User: The target is NADH-quinone oxidoreductase from Coprothermobacter, possibly a single domain of it.

Target sequence: MSLLPGVEQSKLQRYGLNGEGEREIVDVDVLKLLEFITDFKDVLRFITITAYPEEDRLFMQYHFSYGNWVCSLKLPVPEDKTVPSITPLLPAADWAEREIMDLFDIKFSNHPRPKRLIIPDDAKRGIYLDF

Starting minibinder sequence: MSRKEELENARNITLYNFAFHFARDQGKDPDEASLIAQNFLEAVAGLSFEEQLEIMKELKKEYKNKELAERLVKHFEEILEEYKQ

The predicted pose of the binder on its target:
């Protein structure tokens, strides 16, 4: 039985999650990501979004927690570097998405605040990718 | 979400991402980097904004990607400046 009170085990299983151990990582596509947020945004705590290159493509991970358990959703970034924003569903994601735009030049469709975060508009984006 | 809550959220996101990218910069794979970042966030959670900034500045000295480190520290400094208002 899960150590996550208030979290339905059947919903976790939908995503291949057991609710056990310190950390679980699962692969998702955009549809699964949005379904996950709808299912769990009121019971899991949003931590952040990270991005990184792996071989010849970009990946993002969306990190959530419940107590000491962390759930990370791994999403491959499309070649056009556009992913839907989750900020309309989860306002806490705003800063994380804007920082990702800044560091990786990833675009978030339907982001409610598309302005640059804290870097001047003439500053280079995607500086991580130059490294 | 109140402005104060937004700034606290941005604070924690920036700390996490600083440690994540530091670990990546030091050769850790993404899963290891995520664990290191989570542990870092927990380790500094009780410190003041200013104490956290000082730790970031010390770690910045070890970053190979200096421009990334400078930008992340600048993000955190800007959050701190606004939080003090």

Expert: All structures and binding changes here come from a computational model that evaluates predicted interfaces, and none is measured.

User: What does A10→L do in the binder's first helix?

Expert: It is strongly disfavored by the calculation. Binder A10 rests against target W95, and with leucine the model finds no reliable binding arrangement. The likely reason is that the helix lies too close to the tryptophan to admit a larger side chain.

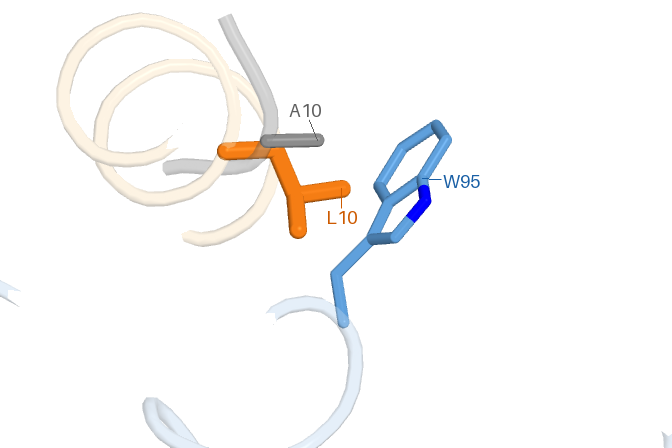
Binder A10→L beside target W95, with the old side chain gray, the new one orange and target residues blue. Each close-up shows one of several predicted models, with close polar atoms joined by dashes; the text counts only contacts that most of the models share.

User: What about H75→K, in the fourth helix?

Expert: Predicted binding is essentially unchanged, so H75 stays. The histidine lies against target E99 and I118 and hydrogen bonds to D102, whereas lysine only grazes I118. Binder D31 also loses its salt bridge to target R23. The contacts do not explain why these losses cost so little.

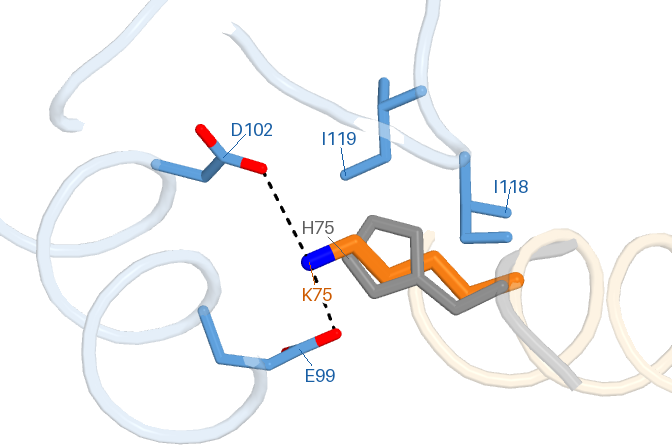
Binder H75→K with target E99, D102, I118 and I119.

User: And R71→K, one turn back?

Expert: This is a predicted gain, and the mutant becomes the best design so far. Arginine forms a salt bridge with target D102 and touches I119 and I127. Lysine instead hydrogen bonds to the D102 backbone and lies against L103. Binder T14 and L72 now meet target E99, and H75 presses against D102, although some contacts elsewhere disappear. The smaller side chain may let the helices settle better around this acidic patch.

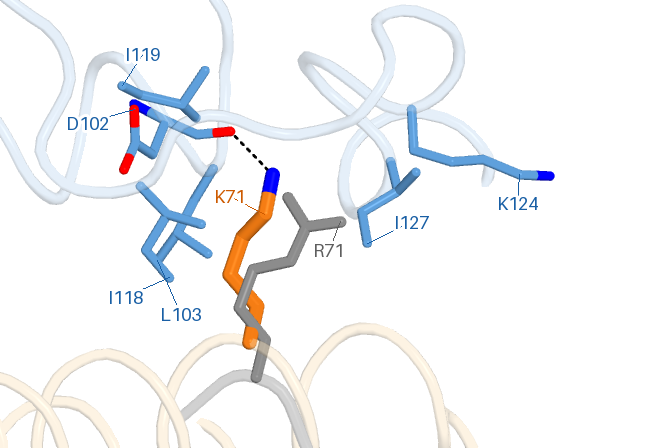
Binder R71→K with target D102, L103, I118, I119, K124 and I127.

User: Keeping K71, how does A10→G fare together with E62→Y?

Expert: The pair brings a large predicted loss. Glycine hardly reaches target W95, and binder T14 loses its hydrogen bond to that residue. Position 62, in the third helix, has no lasting target contact in either form. Removing alanine's methyl group could loosen both the packing and the helix, though the tyrosine may share the blame.

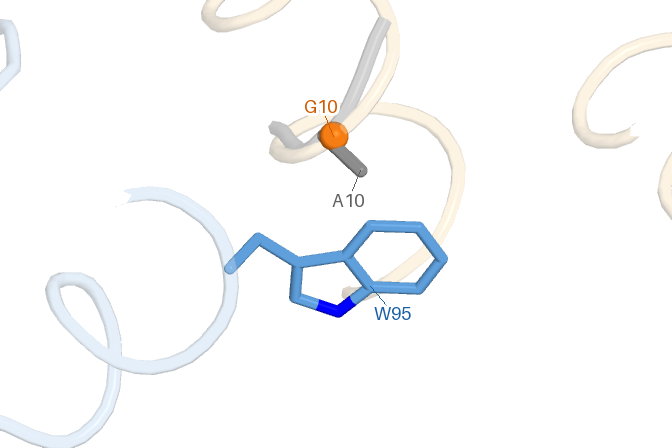
Binder A10→G beside target W95.

User: What happens with Y16→Q in the first helix plus P30→K in the second?

Expert: The calculation strongly disfavors this mutant. Binder Y16 covers target strand residues I47, T48, T50 and H63, while P30 sits against Y52. With both replaced, no dependable complex emerges. Flexible polar chains are plausibly poor substitutes for rings on this surface, but the two effects cannot be separated.

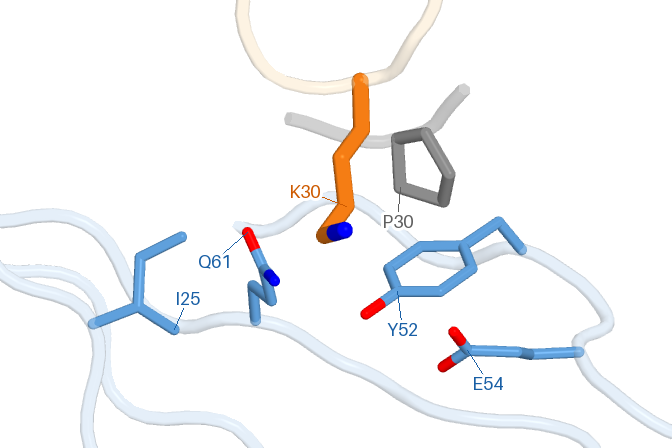
Binder P30→K with target I25, Y52, E54 and Q61.

User: What does Q38→Y do, further along the second helix?

Expert: It produces a large predicted loss. Glutamine only brushes target I47, while tyrosine packs against both I47 and V70. The contacts do not account for the result, a reminder that added hydrophobic contact need not improve a design.

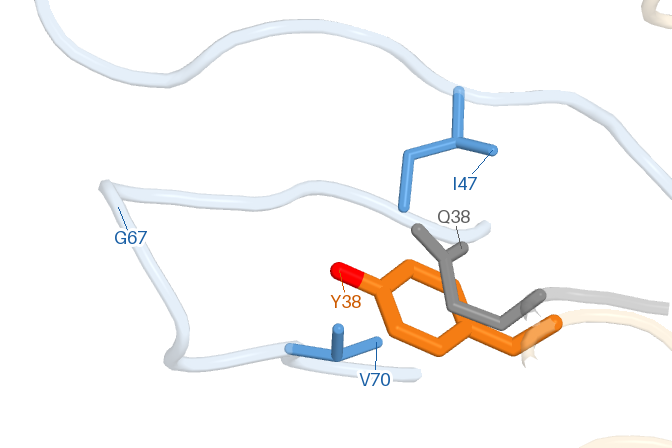
Binder Q38→Y with target I47, G67 and V70.

User: How about L68→I, early in the fourth helix?

Expert: The calculation favors it, and I68 joins K71 in the best design so far. Leucine touches target L103 and Y128, while isoleucine touches I127 and Y128. Binder E67 also reaches target I127 and K71 reaches I118, despite approaching the like-charged R116. The different branching may suit the helix's placement in this particular design.

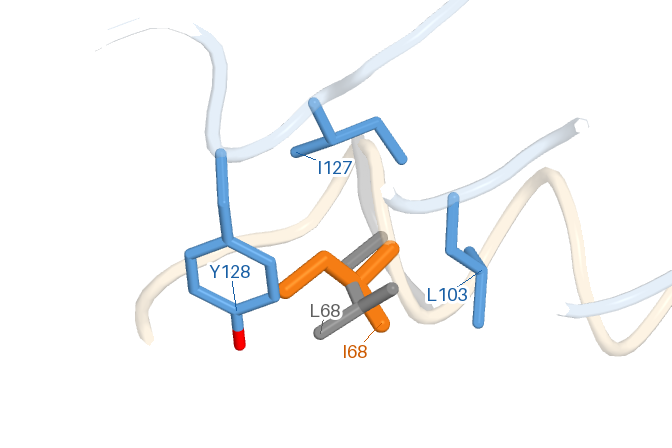
Binder L68→I with target L103, I127 and Y128.

User: What comes of combining I13→M and P30→T?

Expert: A predicted loss. Methionine keeps isoleucine's contacts with target W95 and A96 and adds F46 and T48, while threonine still meets Y52. However, binder M1 and N9 both lose hold of target A92. The longer methionine might displace the start of the first helix, although neither substitution is tested alone.

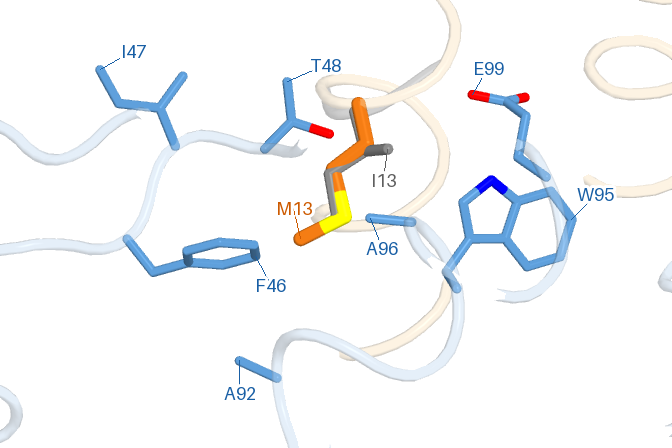
Binder I13→M with target F46, I47, T48, A92, W95, A96 and E99.

User: And D31→E with E62→N?

Expert: This pair is disfavored by the calculation. Binder D31, in the second helix, forms a salt bridge with target R23 and lies against I25. Glutamate keeps the charge but loses the bridge and only skims I25. Position 62 still has no stable target contact. Aspartate's shorter reach may matter, though N62 could contribute indirectly.

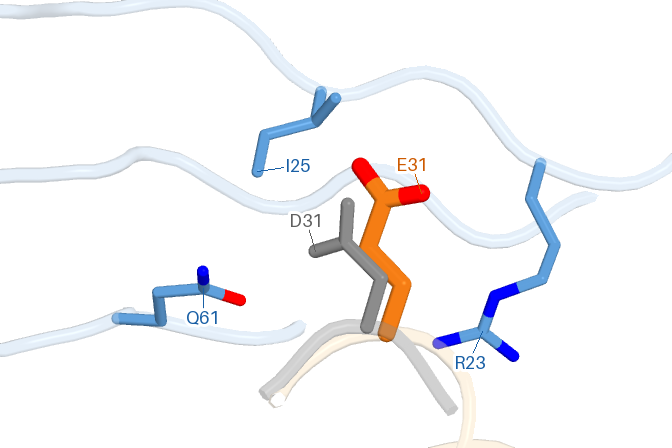
Binder D31→E with target R23, I25 and Q61.

User: What about N17→A in the first helix with S34→T in the second?

Expert: Together they give a predicted gain, and both enter the best design so far. Alanine gives up asparagine's hydrogen bond to target E99 and scarcely touches it. Serine only grazes target R23, Q61 and H63, whereas threonine packs against R23. The extra methyl group may improve that fit, and alanine generally suits a helix better than asparagine, but neither can be credited alone.

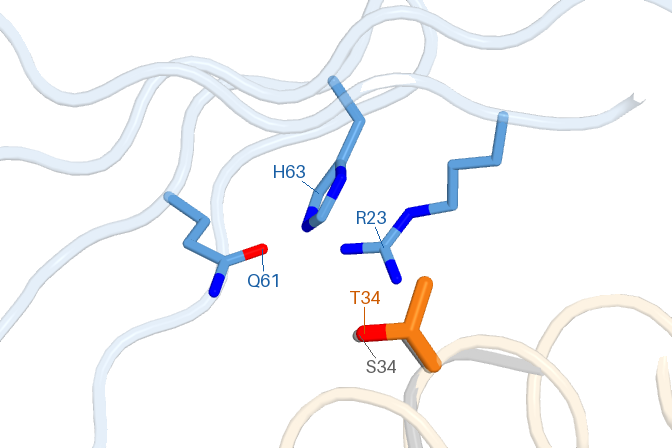
Binder S34→T with target R23, Q61 and H63.

User: On that design, what does H75→Y do?

Expert: The calculation is indifferent, and histidine remains. Here H75 hydrogen bonds to target E99 and D102 and also touches L117 and I118. Tyrosine keeps most of the packing and the bond to D102, but loses the E99 bond and L117 contact. Another ring with a hydrogen bond donor apparently serves about as well.

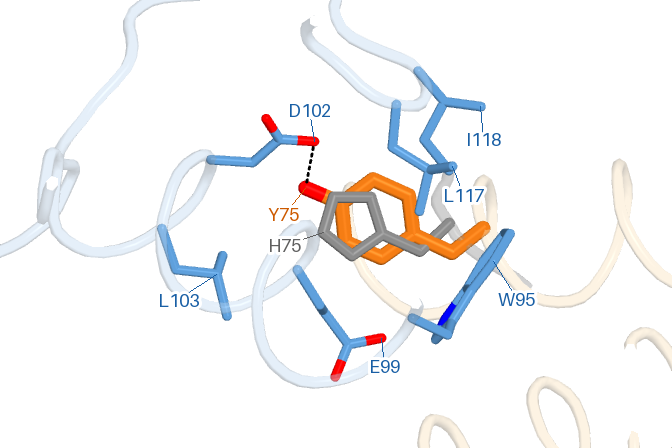
Binder H75→Y with target W95, E99, D102, L103, L117 and I118.

User: And I79→L, a turn further on?

Expert: There is no appreciable predicted change, so I79 stays. Both side chains lie against target W95, and binder T14 adds some packing with target E99. This side of the tryptophan seems to accept either hydrophobic shape.

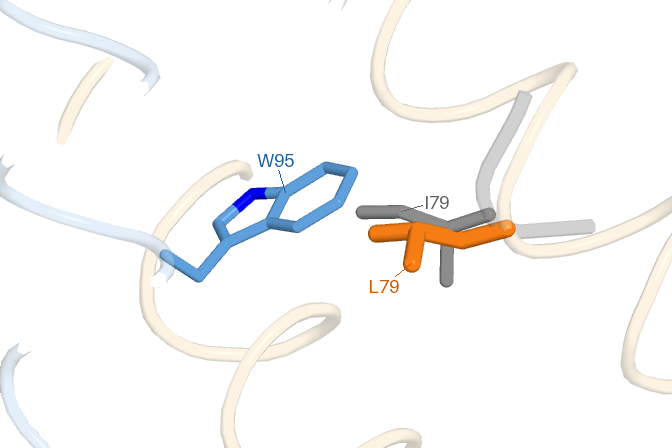
Binder I79→L beside target W95.

User: How does N9→V fare in the first helix?

Expert: It is neutral in the calculation and is not kept. Asparagine hydrogen bonds to the backbone of target A92. Valine's side chain cannot do so and makes only faint contact, which suggests that this bond contributes little.

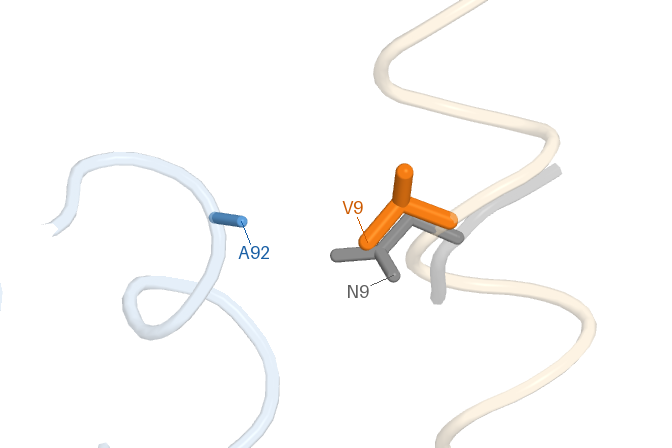
Binder N9→V beside target A92.

User: What if H75→Q is paired with E78→L?

Expert: Predicted binding stays about level, and neither is carried forward. Glutamine keeps the hydrogen bond to target E99 and the packing on E99 and I118, but loses D102 and L117. Leucine gives up glutamate's marginal contact with L117 and I118. Binder T14 loses its hydrogen bonds to target W95 and E99, while E6 gains one to W95, so the changes may partly offset each other.

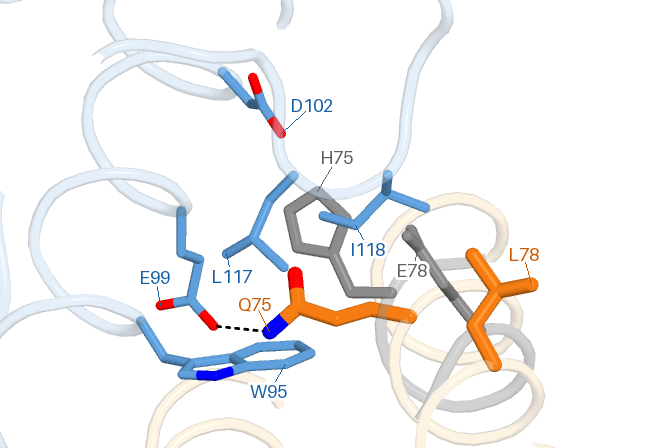
Binder H75→Q and E78→L with target W95, E99, D102, L117 and I118.

User: What about E78→I alone?

Expert: The calculation registers no real difference, so E78 remains. Isoleucine packs against target Y128, where glutamate merely brushes L117 and I118. Binder K71 gains contact with target I118, but K74 approaches the like-charged K124. Position 78 appears to be a tolerant spot at the interface's edge.

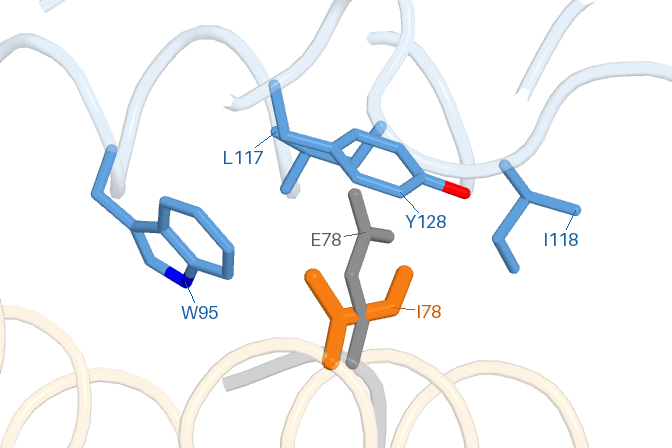
Binder E78→I with target W95, L117, I118 and Y128.

User: What does R24→I do, late in the first helix?

Expert: It is neither favored nor disfavored, and R24 is retained. Arginine hydrogen bonds to the backbone of target P53, while isoleucine makes no lasting target contact. That bond seems dispensable, perhaps because water can satisfy the backbone instead.

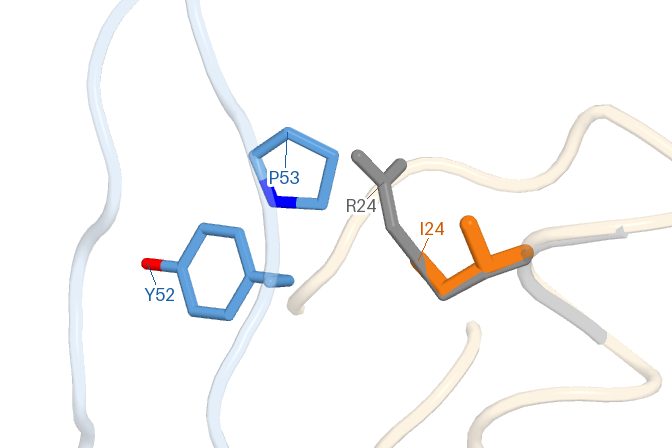
Binder R24→I with target Y52 and P53.

User: And reverting position 68, with I68→L?

Expert: The prediction barely moves, and I68 stays. In this design isoleucine only grazes target L103, while leucine packs against L103, I127 and Y128, and binder L72 loses its L103 contact. Isoleucine's earlier advantage does not recur with A17 and T34 present, so it may depend on the surrounding design.

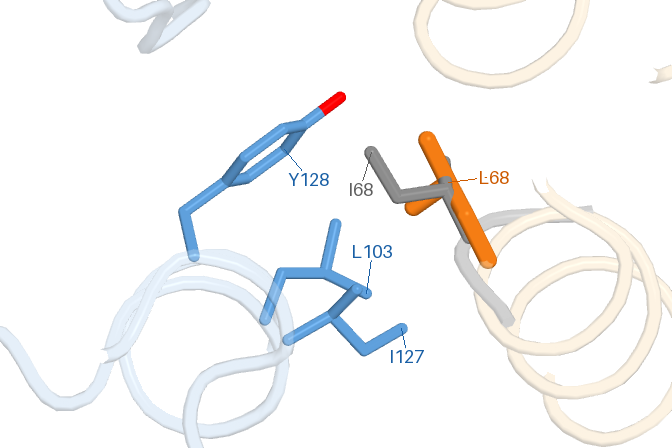
Binder I68→L with target L103, I127 and Y128.

User: How does D31→L fare?

Expert: It is a predicted loss and is not kept. Leucine cannot form the salt bridge with target R23 and only brushes R23 and I25. Binder T34 also loses its packing on R23, though L35 gains some. Both replacements for D31 lose the bridge and fare worse, which suggests that a short acidic side chain suits this site.

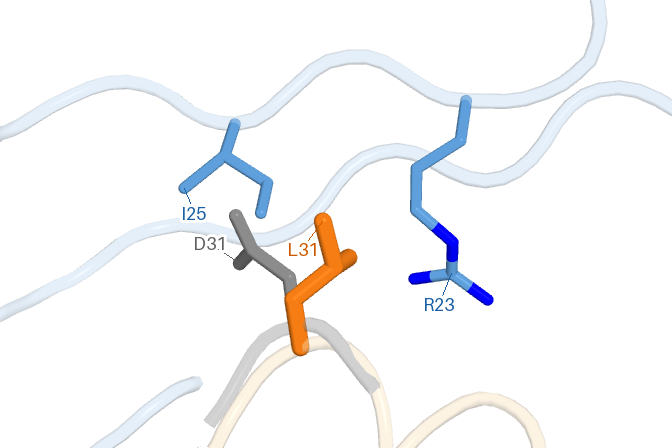
Binder D31→L with target R23 and I25.

User: Which design is best overall?

Expert: The one carrying N17→A, S34→T, L68→I and R71→K. It shows a large predicted gain over the start, and its interface is modelled with confidence.

Final sequence: MSRKEELENARNITLYAFAFHFARDQGKDPDEATLIAQNFLEAVAGLSFEEQLEIMKELKKEYKNKEIAEKLVKHFEEILEEYKQ

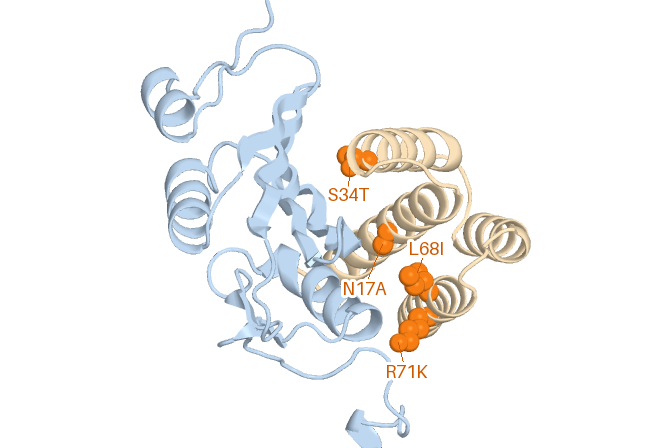
The whole final complex, with the target pale blue, the binder pale orange and side chains that differ from the start as orange spheres.

User: What does this target want from a binder?

Expert: The predictions favor close hydrophobic packing around target W95, supplied by binder A10, I13 and either isoleucine or leucine at 79. Position 10 appears to need a small side chain: leucine is strongly disfavored, as is a double mutant containing glycine.

On the target's strands, the favored designs keep binder Y16 and F20 over the surface from I47 to Y52, with P30 against Y52, although none is tested alone. Target R23 is best met by binder D31, and neighboring T34 is favored in combination with A17. Near target D102 and L103, the calculation prefers lysine to arginine at binder position 71 and accepts isoleucine or leucine at 68.

Binder positions 9, 24, 75 and 78 tolerate the substitutions tried, even where hydrogen bonds disappear. The predictions argue against enlarging A10, placing tyrosine at 38, giving up the D31 salt bridge or replacing Y16 and P30 together with polar residues.